# Fitting a helical minibinder to MutT

The binder covers a stretch of β-sheet on MutT, a protein from Gammaproteobacteria. The strands present a mix of nonpolar, polar and charged side chains, with loops and short helical segments around the edges. The 65-residue minibinder lays two helices across this surface, and a loop at each end of its chain also reaches the target.

Target sequence: MQYDLNHHIEITAQAAGAVIFNEQNEVLLVKEMLGSKKGLWHIPSGSVEKDEFPVNTAEREVKEETGLTLTLNHYLNTYVGRFDDGELVLRHVWFSTYPTDQAVLPSFSDEIDCARFFSREEVIALCKEKKLRMHHTMLMIEDGFAFIHQKRLNKEQTWCISP

Starting binder sequence: MLTKTELEDSIENLEKKIAGYTDALENDPDLSDEEREFLSEDLIDNIRSRDSLKVTYKSGEYVEQ

The two are predicted to dock like this:
């Protein structure tokens, strides 16, 4: 059965967030405090507000949920998810590294329980325990790991160029 | 509302996902039943989203930056 073009579906919901890696190749995740997703880990992210560009949403949500002030310059990828009611949401994700001159402040908001860095092995364990907020959380994190791996290999290769 | 560049990049990213999911579903005999179900559902969602973004792009519903 082919897609039914007479049922054009608009994507009106958007979300934005970031995968943030420290020097030990660990990713920063936040734990949900409220709702059907309580206790589950996700990247710092949230809904795009009226008249807000998605990159500014990602920067705002990172600040709110982790205390970090970042300028997000590297768009990583686009993902399509669904809310609990089945509506499609377009999710934009940026990549960043952790600025060592800032501290991650624990979140005490009603929405976020804590923020911490996870190694790849720890993320895999969270996935097996079904502790990640959604399947796409794992995809976002894996895309981030792939990118930071390539980025750090390119730096080493640049420094190894013979005269 | 997305910028023109964000909209173009999103469409391109979804096209890549659609192609990758289609290839896996057609050509990977080792997919588990669970993996096949997820890829099938996510493929449909990506196609619908890609088509919607193309309509938005053709209508000019984006910000020039």
């Amino acid at each position: 059965m082919q897609y039914d073009l007479n049922h054009h579906i608009e994507i009106t919901a958007q979300a934005a967030g970031a995968v943030i890696f420290n020097e030990q190749n660990e990713v920063l995740l936040v734990k949900e405090m409220l709702g059907s997703k309580k206790g589950l880990w996700h990247i710092p992210s949230g809904s795009v507000e009226k008249d807000e560009f998605p990159v500014n949403t990602a920067e705002r949500e990172v600040k709110e949920e982790t205390g970090l002030t970042l300028t997000l310059n590297h768009y990583l990828n686009t993902y399509v998810g669904r809310f609990d009611d089945g509506e499609l949401v377009l999710r934009h994700v940026w990549f960043s590294t952790y600025p060592t001159d800032q501290a991650v402040l624990p979140s005490f908001s009603d929405e976020i329980d804590c923020a911490r860095f996870f190694s790849r092995e720890e993320v895999i364990a969270l996935c097996k325990e079904k502790k990640l907020r959604m399947h796409h959380t794992m995809l976002m994190i894996e895309d981030g790991f792939a990118f930071i791996h390539q980025k750090r290999l390119n730096k080493e290769q640049t420094w190894c160029i013979s005269p | 509302m997305l910028t023109k560049t964000e909209l173009e990049d999103s469409i391109e990213n979804l096209e890549k996902k659609i192609a990758g999911y289609t290839d896996a579903l057609e050509n990977d005999p080792d997919l588990s039943d669970e993996e096949r179900e997820f890829l099938s559902e996510d493929l449909i969602d990506n196609i619908r989203s890609r088509d919607s973004l193309k309509v938005t792009y053709k209508s000019g519903e984006y910000v020039e930056q």

All structures and effects on binding here are computed predictions, not measurements. The variants form a ranked series in which each round makes one or two substitutions in the running best and is compared with it. Substitutions always refer to the binder.

## Helix 2 and the sheet beneath it

What does S49→A do to a position in helix 2 where serine rests against target V80? The variant is predicted to bind more tightly and becomes the running best. Alanine keeps the same contact. The likely benefit is that a methyl group suits a valine neighbour better than a hydroxyl, which is costly to bury without a hydrogen-bond partner.

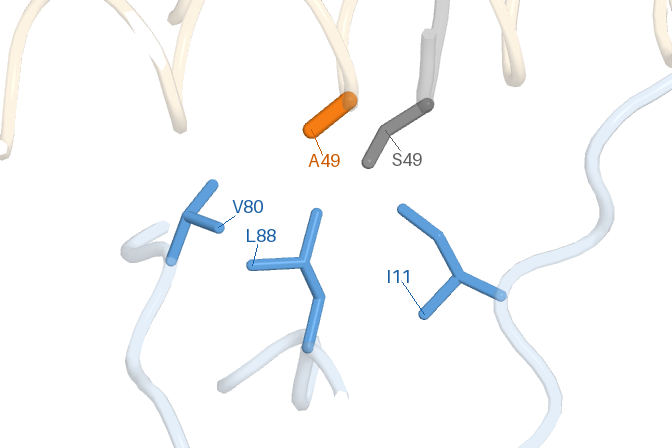
S49→A is shown with the old side chain in gray, the new one in orange, and target I11, V80 and L88 in blue. Throughout, dashed lines are the polar contacts of just the one model drawn; the text follows the consensus of the predictions, so the two can differ.

How does E34→K + R48→E fare? Binder E34 has no lasting target contact, while R48 lies against target L88 and near the like charge of target R82. Predicted binding is about the same, and the running best stands. K34 stays free, and E48 forms a salt bridge with target R82 while touching Y3 and I9. The new charge pair may be offset by lost packing, including that of binder D45 against the same arginine.

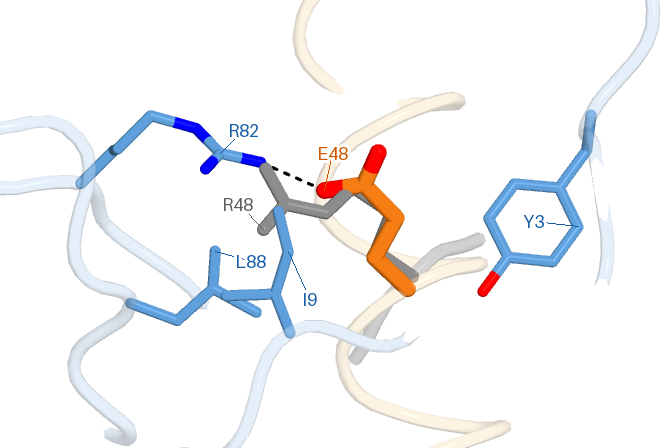
R48→E is shown with target Y3, I9, R82 and L88.

What follows from D45→A, where the aspartate lies against target R82 and L88 and forms a salt bridge with the arginine? The result is a predicted loss. Alanine still touches R82, but the salt bridge and the L88 contact disappear, along with some packing elsewhere. The missing negative charge is the most likely cause.

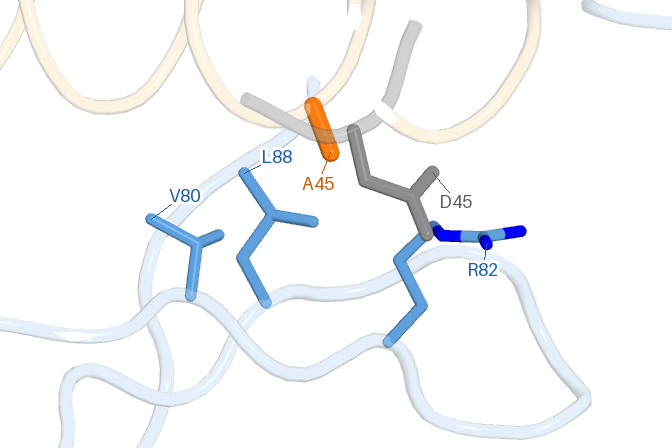
D45→A is shown with target V80, R82 and L88.

What about E34→V + D45→Y, which replaces both the uninvolved glutamate and the aspartate paired with target R82? This design is predicted to bind far more weakly. It cannot be placed reliably on the target, so its contacts are unknown. A bulky, neutral ring in place of the aspartate is a plausible cause, though valine is also a poor helix former and the two effects are not separated.

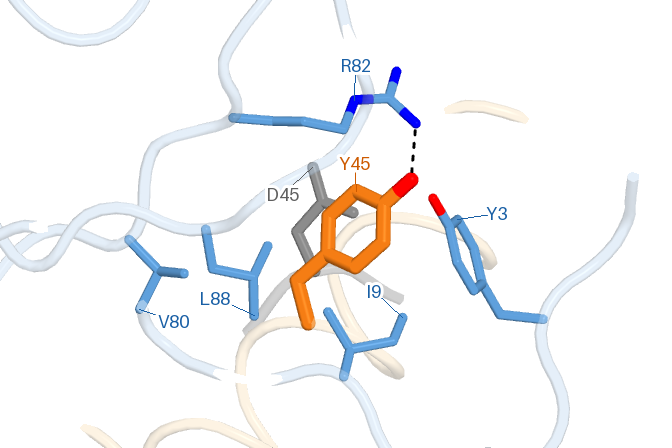
D45→Y is shown with target Y3, I9, V80, R82 and L88.

Does N46→L + V55→K change the picture? Binder N46 only grazes target V80, and V55 sits against target Y3, L5 and H8. There is no clear predicted change, and neither substitution is kept. L46 settles against V80, K55 finds no steady partner, and binder A49 and L53 pick up contact with target I11. Gains and losses may be cancelling.

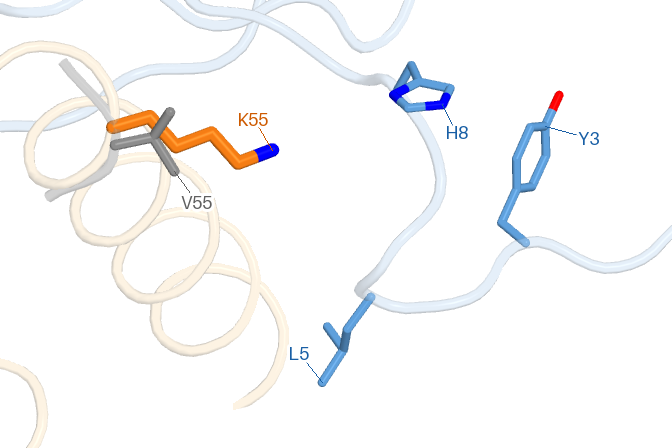
V55→K is shown with target Y3, L5 and H8.

What does N46→L do alone, at that glancing contact with target V80? The variant is predicted to bind more weakly. Leucine again meets V80, but hydrogen bonds are lost from binder K17 to the backbone of target T78 and from binder D42 to target H136. The added packing may unsettle the fit elsewhere. The comparison suggests that V55→K compensates in the previous round, although no contact of the lysine explains how.

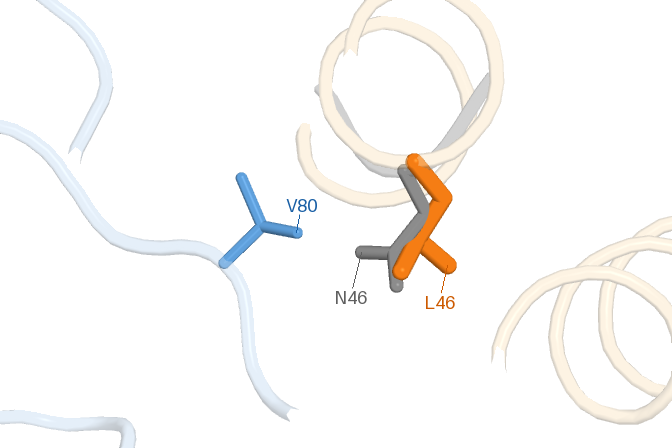
N46→L is shown beside target V80.

What comes of K58→E, a charge reversal at a helix 2 position with no regular target partner? Predicted binding is essentially unchanged, and the lysine stays. Glutamate makes no steady contact either, so this position is probably too far from the target for its charge to matter much.

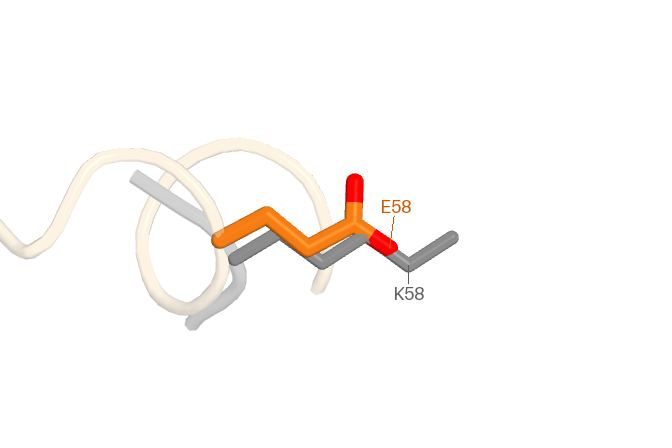
K58→E is shown with no target residue close enough to be drawn.

## The N-terminal loop and the two helix faces

How does the design respond to E6→W + D42→S? Binder E6, in helix 1, brushes target P54 and W94, while D42 hydrogen-bonds to target H136. The pair gives a predicted loss. W6 lies against target L90 and H92 and hydrogen-bonds to the latter, but S42 has no partner. The binder also shifts, and its L2 leaves target P54 and H92. The large indole may displace that leucine, though the lost bond at position 42 could contribute too.

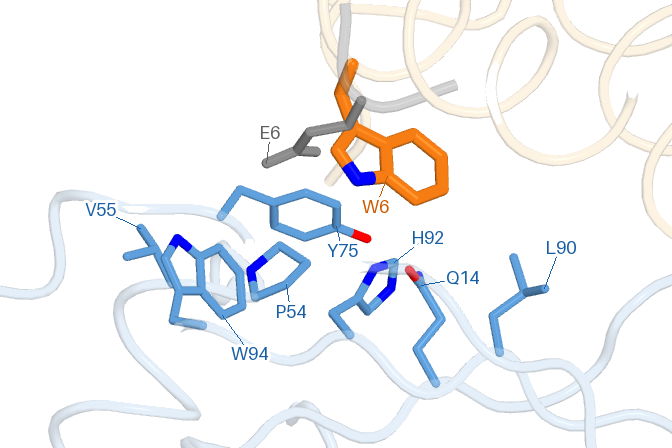
E6→W is shown with nearby target residues, including P54, L90, H92 and W94.

What is the effect of N13→M + D51→F? Binder N13 touches and hydrogen-bonds to target N77, and D51 just reaches target Y3. The predicted loss is large, and no dependable bound arrangement emerges. Methionine cannot reproduce the amide's hydrogen bonding, and phenylalanine may crowd the target's N-terminal segment, but neither can be singled out.

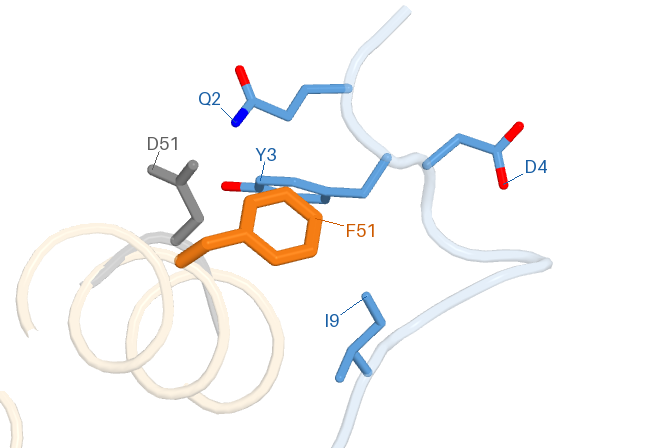
D51→F is laid onto the earlier design's pose, with target Q2, Y3, D4 and I9.

What happens with L2→E, in the loop where leucine nestles against target P54 and H92? The variant is predicted to bind far more weakly, and its position on the target becomes uncertain. Here a single substitution is responsible. The proline and histidine rings probably offer a surface that suits a hydrophobic side chain, whereas a carboxylate would have to shed water for little return.

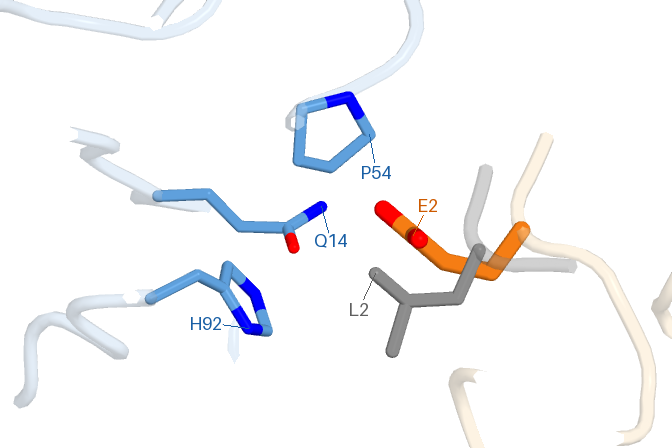
L2→E is laid onto the earlier design's pose, with target Q14, P54 and H92.

How does A49→L fare where alanine rests on target V80? It brings a predicted loss, even though leucine reaches target I11 and L90 as well as V80. The contacts alone do not explain this. One reading is that the gap between helix and sheet is narrow, so a larger side chain touches more residues but fits with strain.

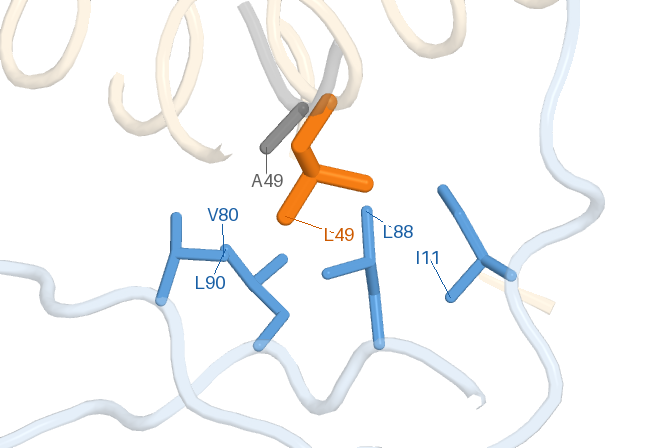
A49→L is shown with target I11, V80, L88 and L90.

What does D45→Q do at the position that touches target L88 and pairs with R82? This design is predicted to bind more weakly. Glutamine lies against R82 but has neither the salt bridge nor the L88 contact. Taken with the alanine and tyrosine variants, this suggests that the site favors a negative charge and that polarity alone is not enough.

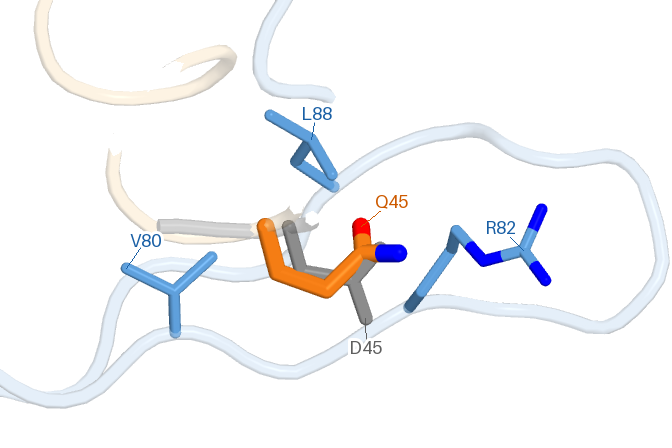
D45→Q is shown with target V80, R82 and L88.

What results from D9→I + S10→A in helix 1? Binder D9 skims target Y75, while S10 hydrogen-bonds to target Y75 and T78 and rests against T78. The pair gives a large predicted gain and becomes the running best. Both new side chains lie against Y75, and binder L2 and E6 gain contacts with target W94, although binder L14 and K17 lose some of theirs. Covering the tyrosine ring with nonpolar groups seems to outweigh the lost hydrogen bonds. Each substitution's share is unknown.

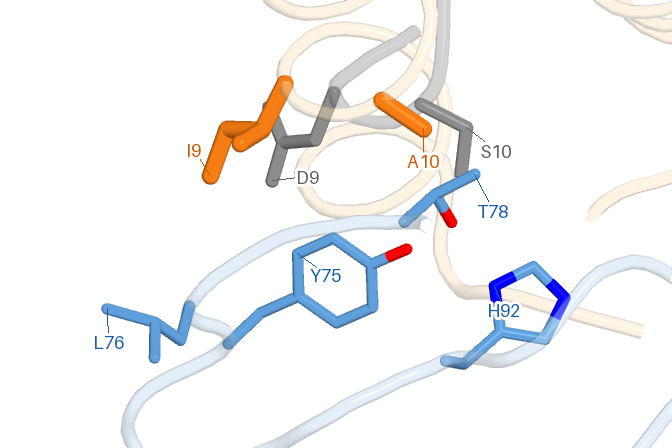
D9→I + S10→A is shown with target Y75, L76, T78 and H92.

## The edge at target H135 and H136

How does F38→Y + D42→T compare? In the running best, binder F38 leans on target H135, and D42 makes only light contact with target H136. Predicted binding is about level, so the pair is not carried forward. Y38 only grazes H135 and T42 has no steady partner, while binder A10 and K17 gain contacts with target T78. Those may balance a looser fit at this edge.

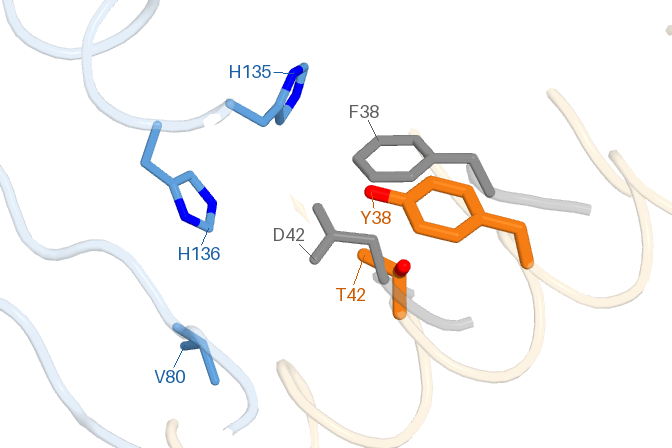
F38→Y + D42→T is shown with target V80, H135 and H136.

And what does F38→Y do by itself to the ring lying against target H135? Again there is no clear predicted change, and phenylalanine stays. Tyrosine keeps the packing and adds a hydrogen bond to H135. Such a bond may simply replace one that each partner would otherwise make with water.

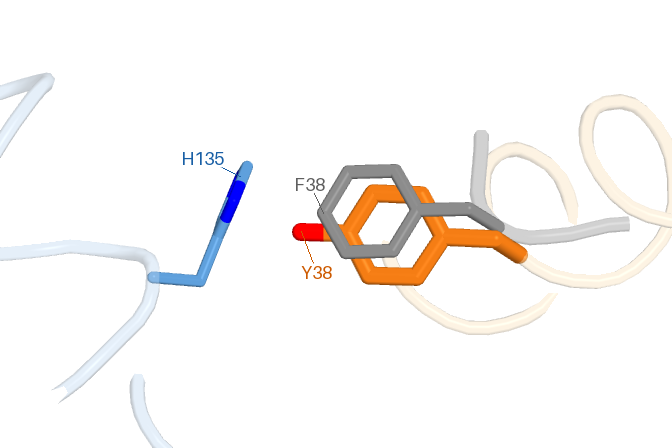
F38→Y is shown beside target H135.

## The target's N-terminal loop and the adjoining sheet

What comes of D51→E + S59→K, at two helix 2 positions that have no consistent target contact in the running best? The variant is predicted to bind more tightly, and both substitutions are carried forward. The binder shifts, its E51 brushes target I9, and its K59 forms a salt bridge with target E10. That charge pair is a plausible source of the gain, even though binder E61 now also lies near E10, but neither substitution is tested alone.

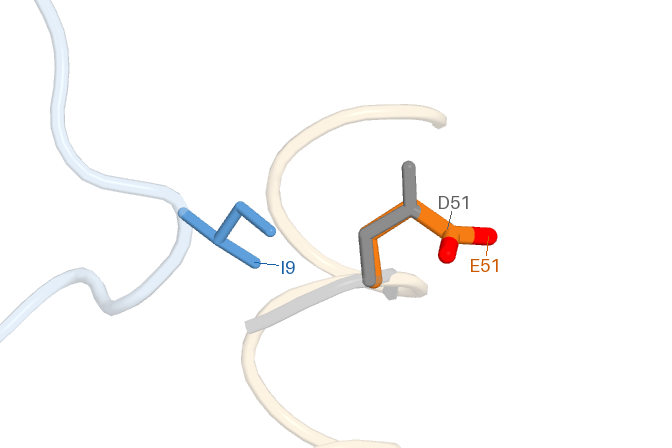
D51→E is shown beside target I9.

How does R48→E + A49→G fare, with the arginine resting on target L88 and the alanine on target V80? The outcome is a predicted loss. E48 touches target I9 and forms a salt bridge with R82, while G49 makes only faint contact with target I11, V80 and L88. The binder shifts, losing packing on target Y75, N77 and W94. Glycine is the likelier cause, since it removes a methyl group and tends to destabilize helices, and the earlier pair containing R48→E is neutral. This round does not isolate it, however.

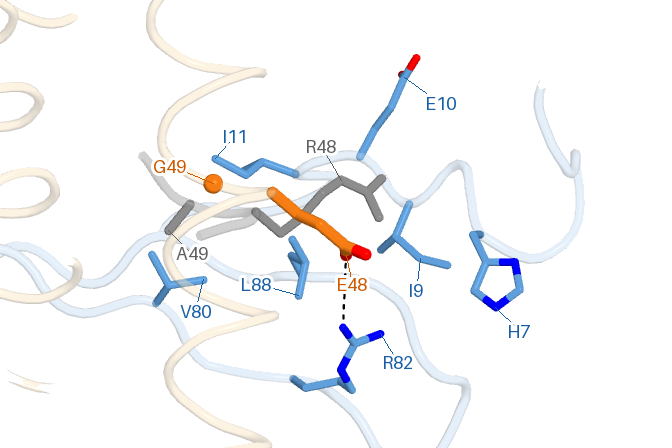
R48→E + A49→G is shown with nearby target residues, including I9, I11, V80, R82 and L88.

What does E6→Q change, where glutamate lies along target Y75? Predicted binding stays about the same, and the running best is retained. Glutamine makes the same contact, which suggests that the packing depends more on the side chain's shape than on its charge.

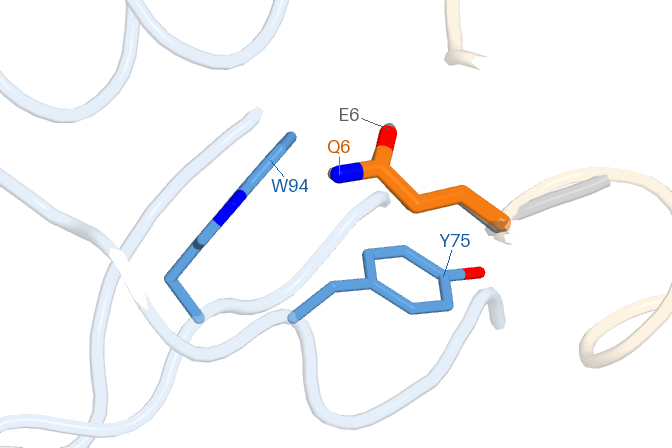
E6→Q is shown with target Y75 and W94.

## The whole interface

The best design of the series carries D9→I + S10→A + S49→A + D51→E + S59→K. It is predicted to bind far more tightly than the starting design, and its interface is modelled with confidence.

Final binder sequence: MLTKTELEIAIENLEKKIAGYTDALENDPDLSDEEREFLSEDLIDNIRARESLKVTYKKGEYVEQ

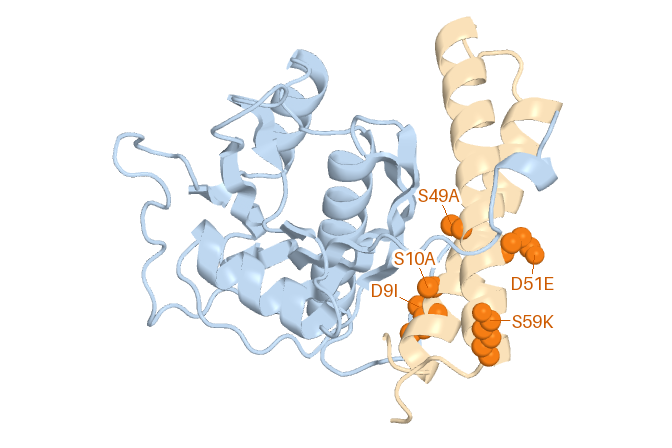
The final complex is shown with the target in pale blue, the binder in pale orange, and the side chains that differ from the start as orange spheres.

Near the binder's N-terminus, the predictions favor nonpolar side chains against the target's rings: leucine at position 2 on target P54, H92 and W94, and isoleucine and alanine, introduced together at 9 and 10, near target Y75. Binder N13 keeps its hydrogen bond to target N77. On helix 2, they favor aspartate at 45 to pair with target R82, and alanine at 49 as a small nonpolar partner for target V80. Glutamate at 51 and lysine at 59 are favored as a pair, with the lysine reaching target E10.

Some positions have latitude: glutamine at 6, tyrosine at 38 and glutamate at 58 each leave predicted binding much as it is. The predictions argue against glutamate at 2, a neutral residue at 45, leucine at 49 and leucine alone at 46. They also disfavor the pairs E6→W + D42→S, N13→M + D51→F and R48→E + A49→G. Extra contacts do not reliably bring a predicted gain on this surface, so a new side chain is best judged by both what it touches and what it disturbs.